The starting design is a 116-residue nanobody against the ribosomal silencing factor RsfS from Bacteroidota.

Target sequence: MNKNEKITEKTKTAILEGIQKIKGKDITIIDLNTIHYTECGYFIICHGTSSTQVNSIARSVEETVKKETGEDAWHVEGMQNSIWVLLDFGEIVVHVFHQQARQFYNLEELWADAKFIKIDSEN

Starting nanobody: EVQLVESGGGLVQPGRSLTLSCAASGFTVSYALAGWYRQAPGKQRELVAAIISRGTNYADSVKGRFTISRDNAKNSIYLQMNSLRPEDTALYYCAALLFGSVGDYWGQGTQVTVSS

All structures and binding outcomes here are predictions, with no experimental measurements behind them. Residues are numbered sequentially along each chain, not by an antibody scheme.

The nanobody's CDR2 lays I52 against a largely hydrophobic patch of target F43, W84, L86, H95 and W111, while R54 forms a salt bridge with target D88. In CDR1, Y31 meets target H75, and L33 meets target W84, L110 and W111. CDR3 reaches target E77, W84, L86 and Y105. Each variant is built on the best design so far, called the incumbent.

## Variant 1

Problem: Is the nanobody with L97→H and F99→L predicted to bind better than the starting design?

Solution: Yes, it is the better predicted binder and becomes the incumbent. Both CDR3 positions keep their partners: H97 rests on target Y105, and L99 on target E77, W84 and L86. Binder T56 gains a backbone hydrogen bond to target T38. The smaller leucine may settle more easily, but neither mutation is tested alone.

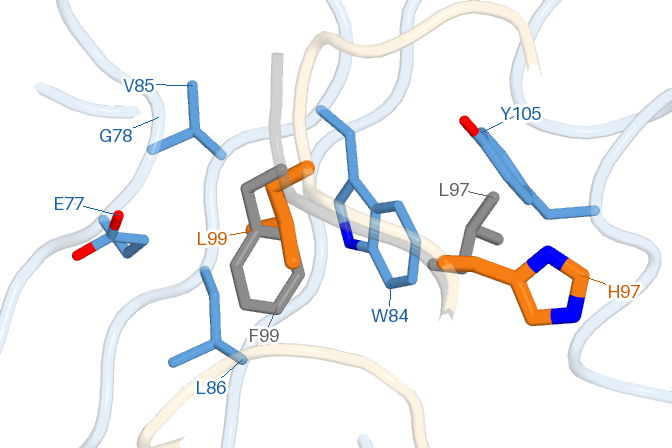
L97→H and F99→L, with old side chains gray, new ones orange, and target residues including E77, W84, L86 and Y105 blue. Throughout, dashed lines are the polar contacts of just the one model drawn; the description keeps to bonds found in a majority of the models.

## Variant 2

Problem: Would H97→F with S101→L be expected to raise or lower binding?

Solution: Neither; binding would likely be unchanged, and the incumbent stays. F97 leans on target Y105 as histidine does, so either ring seems to serve. L101 hydrogen-bonds to that tyrosine, which serine only grazes, but the bond comes from its backbone and brings no evident benefit.

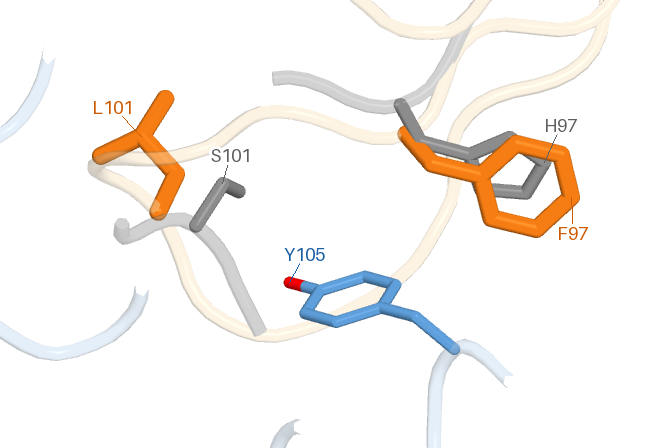
H97→F and S101→L beside target Y105.

## Variant 3

Problem: Weaker or stronger: the binder with G55→A?

Solution: Stronger, by prediction, and the mutation is kept. This CDR2 glycine only skims target T38, C40, F43 and W111, whereas alanine sits against the rings of F43 and W111. Its methyl group probably fills a small hydrophobic gap, outweighing the contacts lost elsewhere with target H95 and Y37.

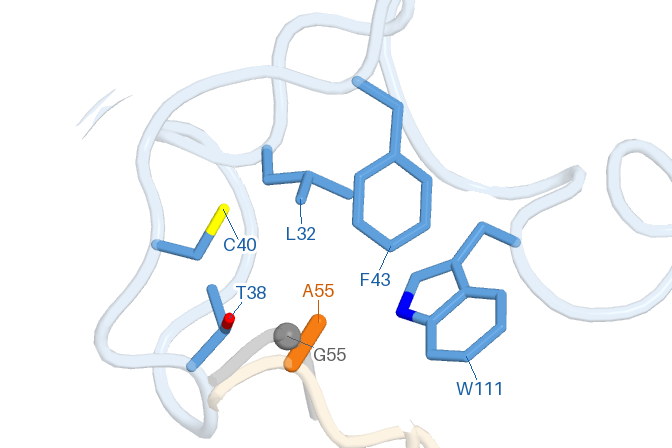
G55→A among target T38, C40, F43 and W111.

## Variant 4

Problem: Do Y31→V, G100→R and G103→D make a better binder than the incumbent?

Solution: No, predicted binding is far poorer. In the incumbent, Y31 lies across target H75, E77 and L86, the G100 backbone bonds to target N81, and G103 brushes target Y105. The variant cannot be placed reliably on the target, so no new contacts are available to explain the loss.

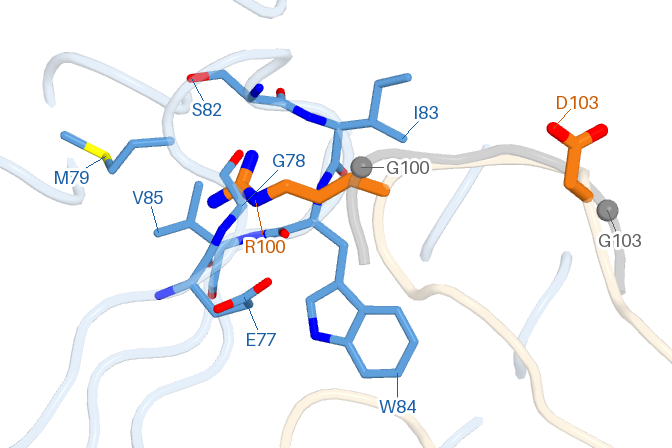
G100→R and G103→D, laid onto the earlier design's pose, near target E77, M79, I83 and W84.

## Variant 5

Problem: Should L33→Q, G100→A and G103→D raise or lower predicted binding?

Solution: Lower it, and by a lot. Q33 keeps target W84 but loses leucine's contacts with target L107 and L110, suggesting that an amide suits this greasy patch poorly. A100 retains the backbone bond to target N81 and D103 gains one to target Y105, while CDR2 loses bonds to target W111 and D113. G103→D also appears in variant 4 and may share the blame.

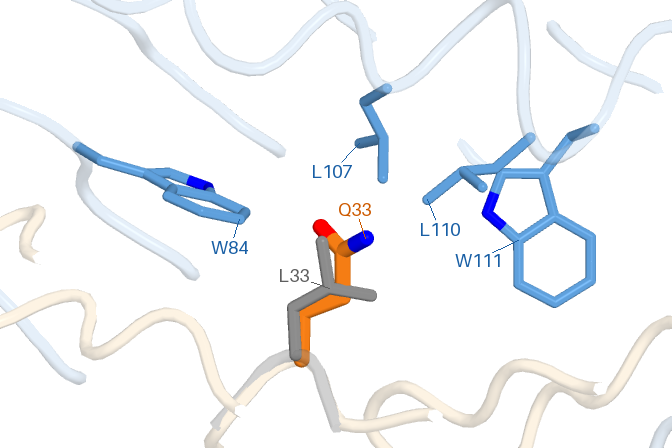
L33→Q facing target W84, L107, L110 and W111.

## Variant 6

Problem: Weaker or stronger with G103→N alone?

Solution: Neither, as modelled, so glycine stays. Its faint touch on target Y105 gives way to an asparagine with no lasting contact. This CDR3 position apparently does not require glycine, though that leaves its tolerance for charge open.

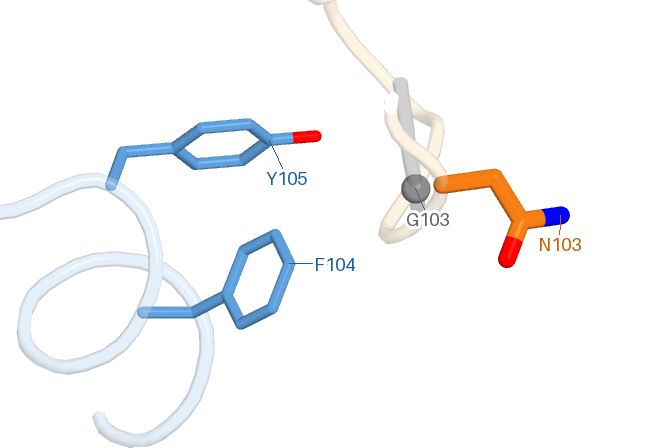
G103→N near target F104 and Y105.

## Variant 7

Problem: Is the version with Y31→E and N57→D a better binder?

Solution: No, it is predicted to be poorer. E31 gives up tyrosine's packing and puts a negative charge near target E77. D57 still touches target W111 but loses hydrogen bonds to target D113 and the L110 backbone, which fits aspartate's lack of a side-chain donor. Binder K63 also loses its salt bridge to D113. Either new acid could be unwelcome on this acidic surface.

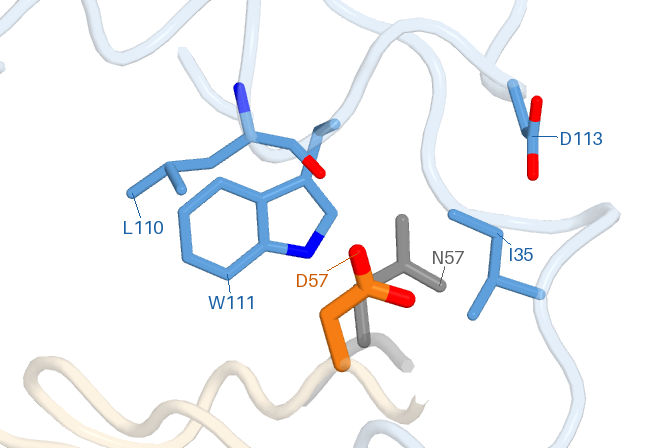
N57→D beside target L110, W111 and D113.

## Variant 8

Problem: Would Y31→W, A55→D and G100→N be expected to raise or lower binding?

Solution: Lower it, most likely. W31 keeps target H75 and E77 but loses L86. D55 trades target W111 for contacts along the target's T38–C40 loop, and neighbouring binder R54 loses its backbone pairing with target E39. New polar contacts, including a bond from N100 to target E77, do not compensate. Putting a charge beside target F43 is one plausible cost.

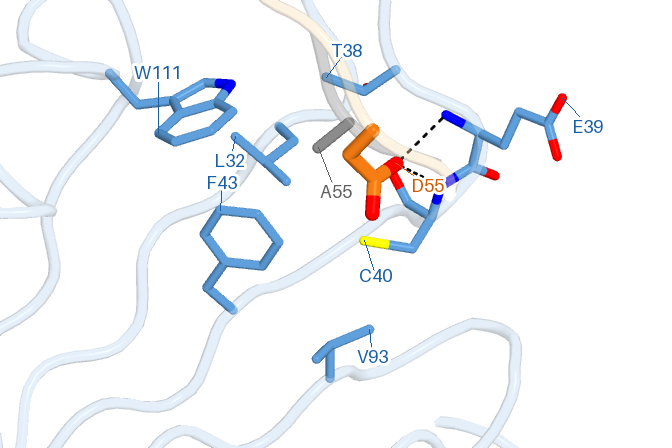
A55→D among target T38, E39, C40, F43 and W111.

## Variant 9

Problem: Weaker or stronger: the binder with I52→L, N57→S and G100→A?

Solution: Stronger in the prediction, and all three carry forward. L52 keeps target F43, W84 and W111 while exchanging L86 for H95 and L107, so leucine's branching may fit the patch better. S57 loses the bond to target D113 but preserves the one to the target's L110 backbone. A100 bonds to target N81 as before. The credit belongs to the set.

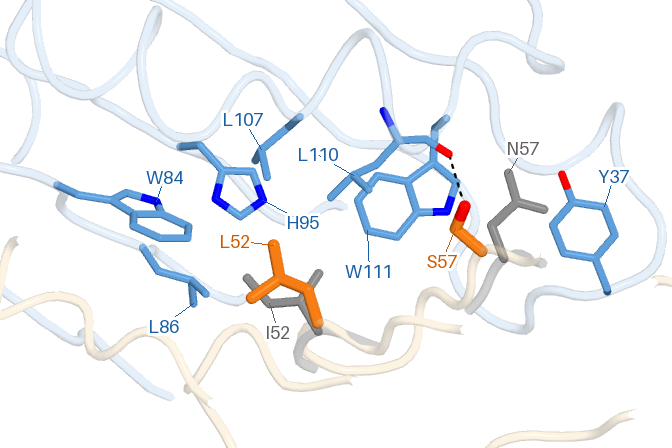
I52→L and N57→S with target W84, H95, L107, L110 and W111.

## Variant 10

Problem: Do Y31→H and S57→Y improve on the incumbent?

Solution: No, they give a poorer predicted binder. The incumbent's Y31 now reaches target L86 and hydrogen-bonds to target D88, whereas the shorter histidine engages only target H75 and E77. Y57 lies against target L110 and W111 without serine's bond to the L110 backbone. Either loss could matter.

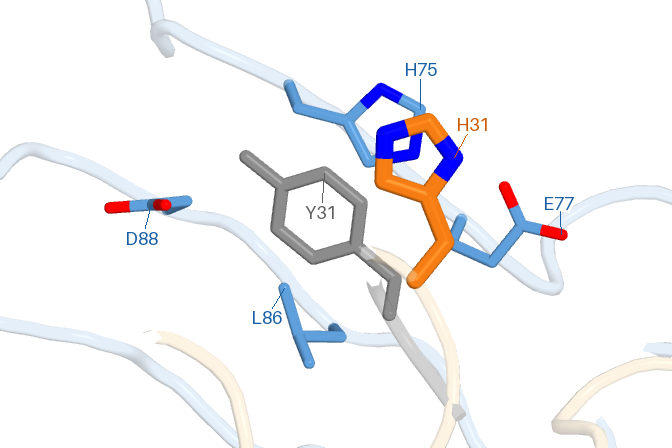
Y31→H beside target H75, E77, L86 and D88.

## Variant 11

Problem: Are Y31→A, S57→Y and H97→F expected to raise or lower binding?

Solution: Lower it, most likely. A31 retains only target E77, and Y57 again lacks the bond to target L110. F97 stays on target Y105, as in the neutral variant 2, making the other two mutations the likelier causes.

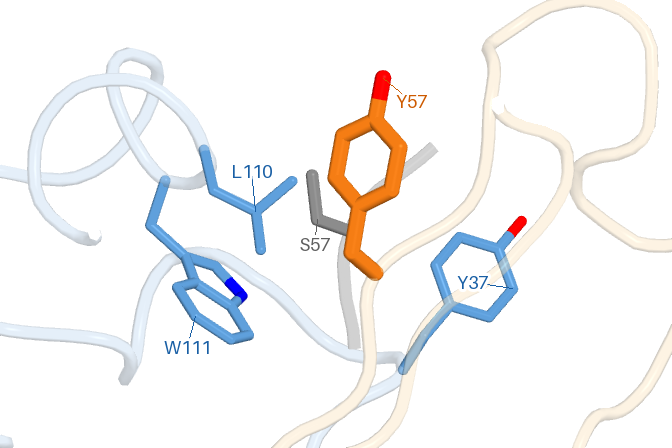
S57→Y near target Y37, L110 and W111.

## Variant 12

Problem: Weaker or stronger with S53→G, S57→P and L99→Y?

Solution: Far weaker, as computed. G53 gives up light contact with target D88 and V93. P57 cannot donate a hydrogen bond to target L110, and its rigid ring may distort CDR2, where T56 loses its backbone bond to target W111. Y99 keeps leucine's partners and adds target G78, so its contacts suggest no obvious penalty.

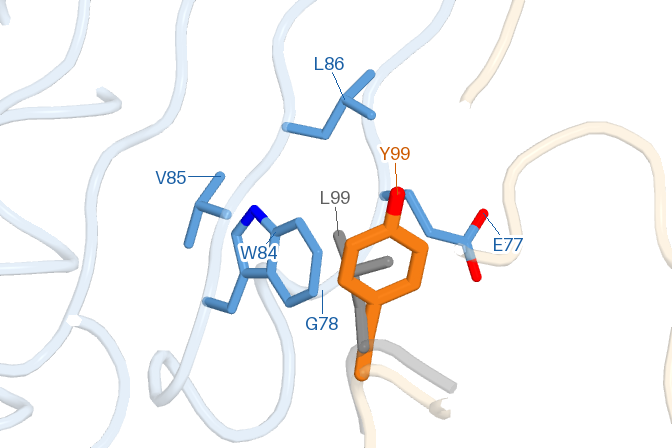
L99→Y against target E77, G78, W84 and L86.

## Variant 13

Problem: Is the A100→S version a better binder?

Solution: No, the two are predicted to be on par, and alanine stays. The backbone bond to target N81 fades to a slight touch, suggesting that little depends on this particular CDR3 bond.

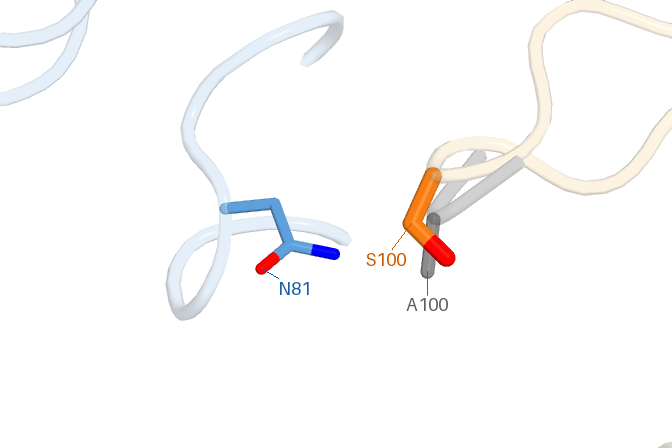
A100→S beside target N81.

## Variant 14

Problem: Would A55→V be expected to raise or lower binding?

Solution: Lower it, most likely. Valine adds target L32 and C40 to alanine's partners, but its binder neighbours suffer: R54 no longer rests on target G90, and T56 loses its bond to target T38. The gap seems to fit a methyl group, with a branched side chain nudging the loop out of place.

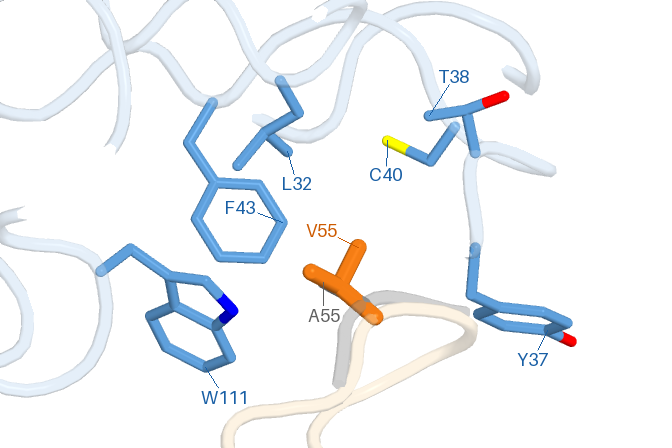
A55→V among target L32, C40, F43 and W111.

## Variant 15

Problem: Weaker or stronger: the binder with Y58→D?

Solution: Neither, by prediction, so tyrosine remains. Aspartate abandons the contact with target Y37, and binder T56 and K63 lose theirs too. This edge of the interface appears to contribute little.

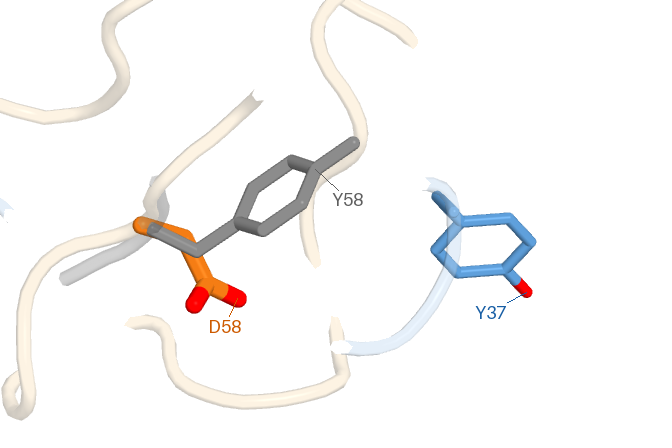
Y58→D beside target Y37.

## Variant 16

Problem: Do L33→I and S57→V make a better binder?

Solution: No, the predicted binding is much poorer. I33 keeps target W84 but shifts from L110 to L107. V57 touches target L110 and W111, yet has no hydroxyl to bond with the L110 backbone. That loss echoes earlier variants, though isoleucine's shape may also contribute, and these modest contact changes do not fully explain so large a drop.

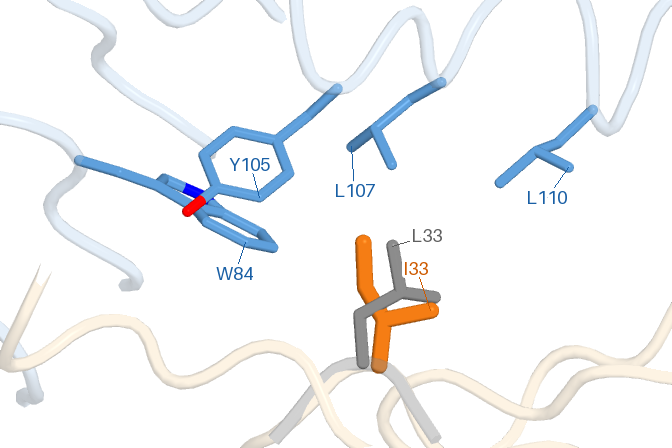
L33→I facing target W84, Y105, L107 and L110.

## Variant 17

Problem: Should L33→M raise or lower predicted binding?

Solution: Neither, and leucine is retained. Methionine keeps target W84 and L110 and extends to Y105 and L107. A flexible hydrophobic chain seems acceptable here, but its extra reach earns nothing.

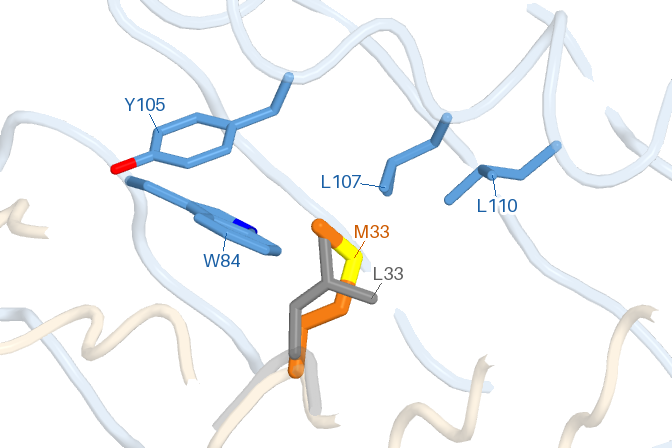
L33→M facing target W84, Y105, L107 and L110.

## Variant 18

Problem: Weaker or stronger with S53→V, S57→T and S101→D?

Solution: Stronger, as modelled, giving a new incumbent. V53 settles onto target L86 and V93, where serine makes little contact. T57 keeps the bond to the target's L110 backbone and now packs against that residue as well as W111. D101 merely grazes target N81. Added nonpolar contact in CDR2 is a plausible cause, though no mutation is isolated.

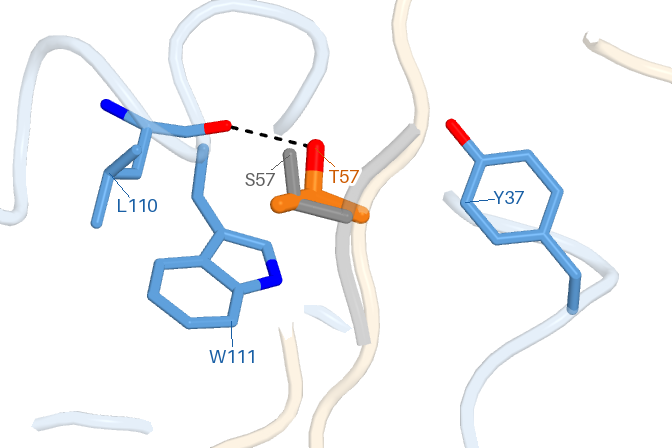
S57→T near target Y37, L110 and W111.

## Variant 19

Problem: Is the version with L98→N and V102→A a better binder?

Solution: Yes, it is predicted to be better, and both mutations are kept. Position 98 swaps a faint touch on target Y105 for one on target E77, and A102 loosens valine's contact with target I83. Neither change explains the gain directly. Binder D104, however, now lies against target Y105 and hydrogen-bonds to it, so CDR3 may have settled differently.

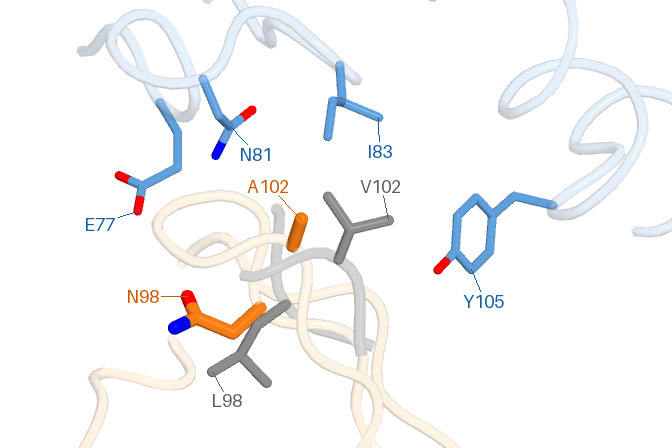
L98→N and V102→A near target E77, N81, I83 and Y105.

## What the target wants

Variant 19 is the best design overall, with far better predicted binding than the start. It carries I52→L, S53→V, G55→A, N57→T, L97→H, L98→N, F99→L, G100→A, S101→D and V102→A.

Final nanobody: EVQLVESGGGLVQPGRSLTLSCAASGFTVSYALAGWYRQAPGKQRELVAAILVRATTYADSVKGRFTISRDNAKNSIYLQMNSLRPEDTALYYCAAHNLADAGDYWGQGTQVTVSS

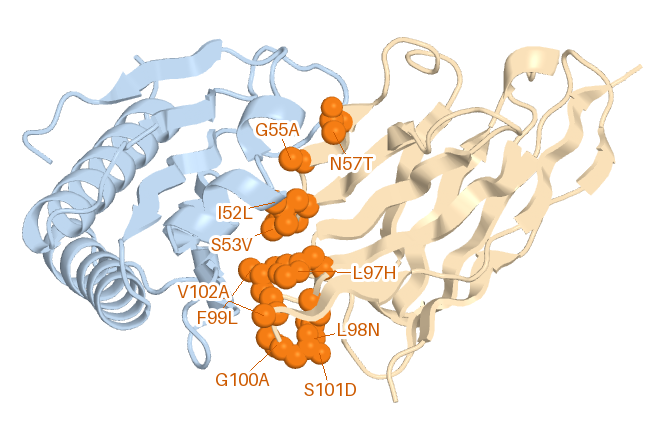
The final complex, with the target pale blue, the binder pale orange and side chains that differ from the start as orange spheres.

The predictions favor a closely fitted CDR2. Leucine at 52 covers the target's patch around F43, W84 and W111, valine at 53 meets target L86 and V93, and alanine at 55 outperforms both glycine and valine. Around them, R54 pairs with target D88, and T56 supplies hydrogen bonds. Position 57 appears to need a small donor for the target's L110 backbone, such as threonine, serine or asparagine. Every variant lacking that bond fares worse, although each carries other mutations.

In CDR1, the predictions favor tyrosine at 31, whose replacements likewise come only in combinations and always lose, and leucine or methionine at 33. In CDR3, they favor a ring at 97 against target Y105 and leucine at 99 against target W84 and L86, with D104 also engaging target Y105.

They argue against bulk at 55 and, less directly, against acids at 31, 55 or 57, a polar side chain at 33, and possibly aspartate at 103. Extra contacts alone are a poor guide: the favored side chains fill the available space while preserving the central hydrogen bonds around it.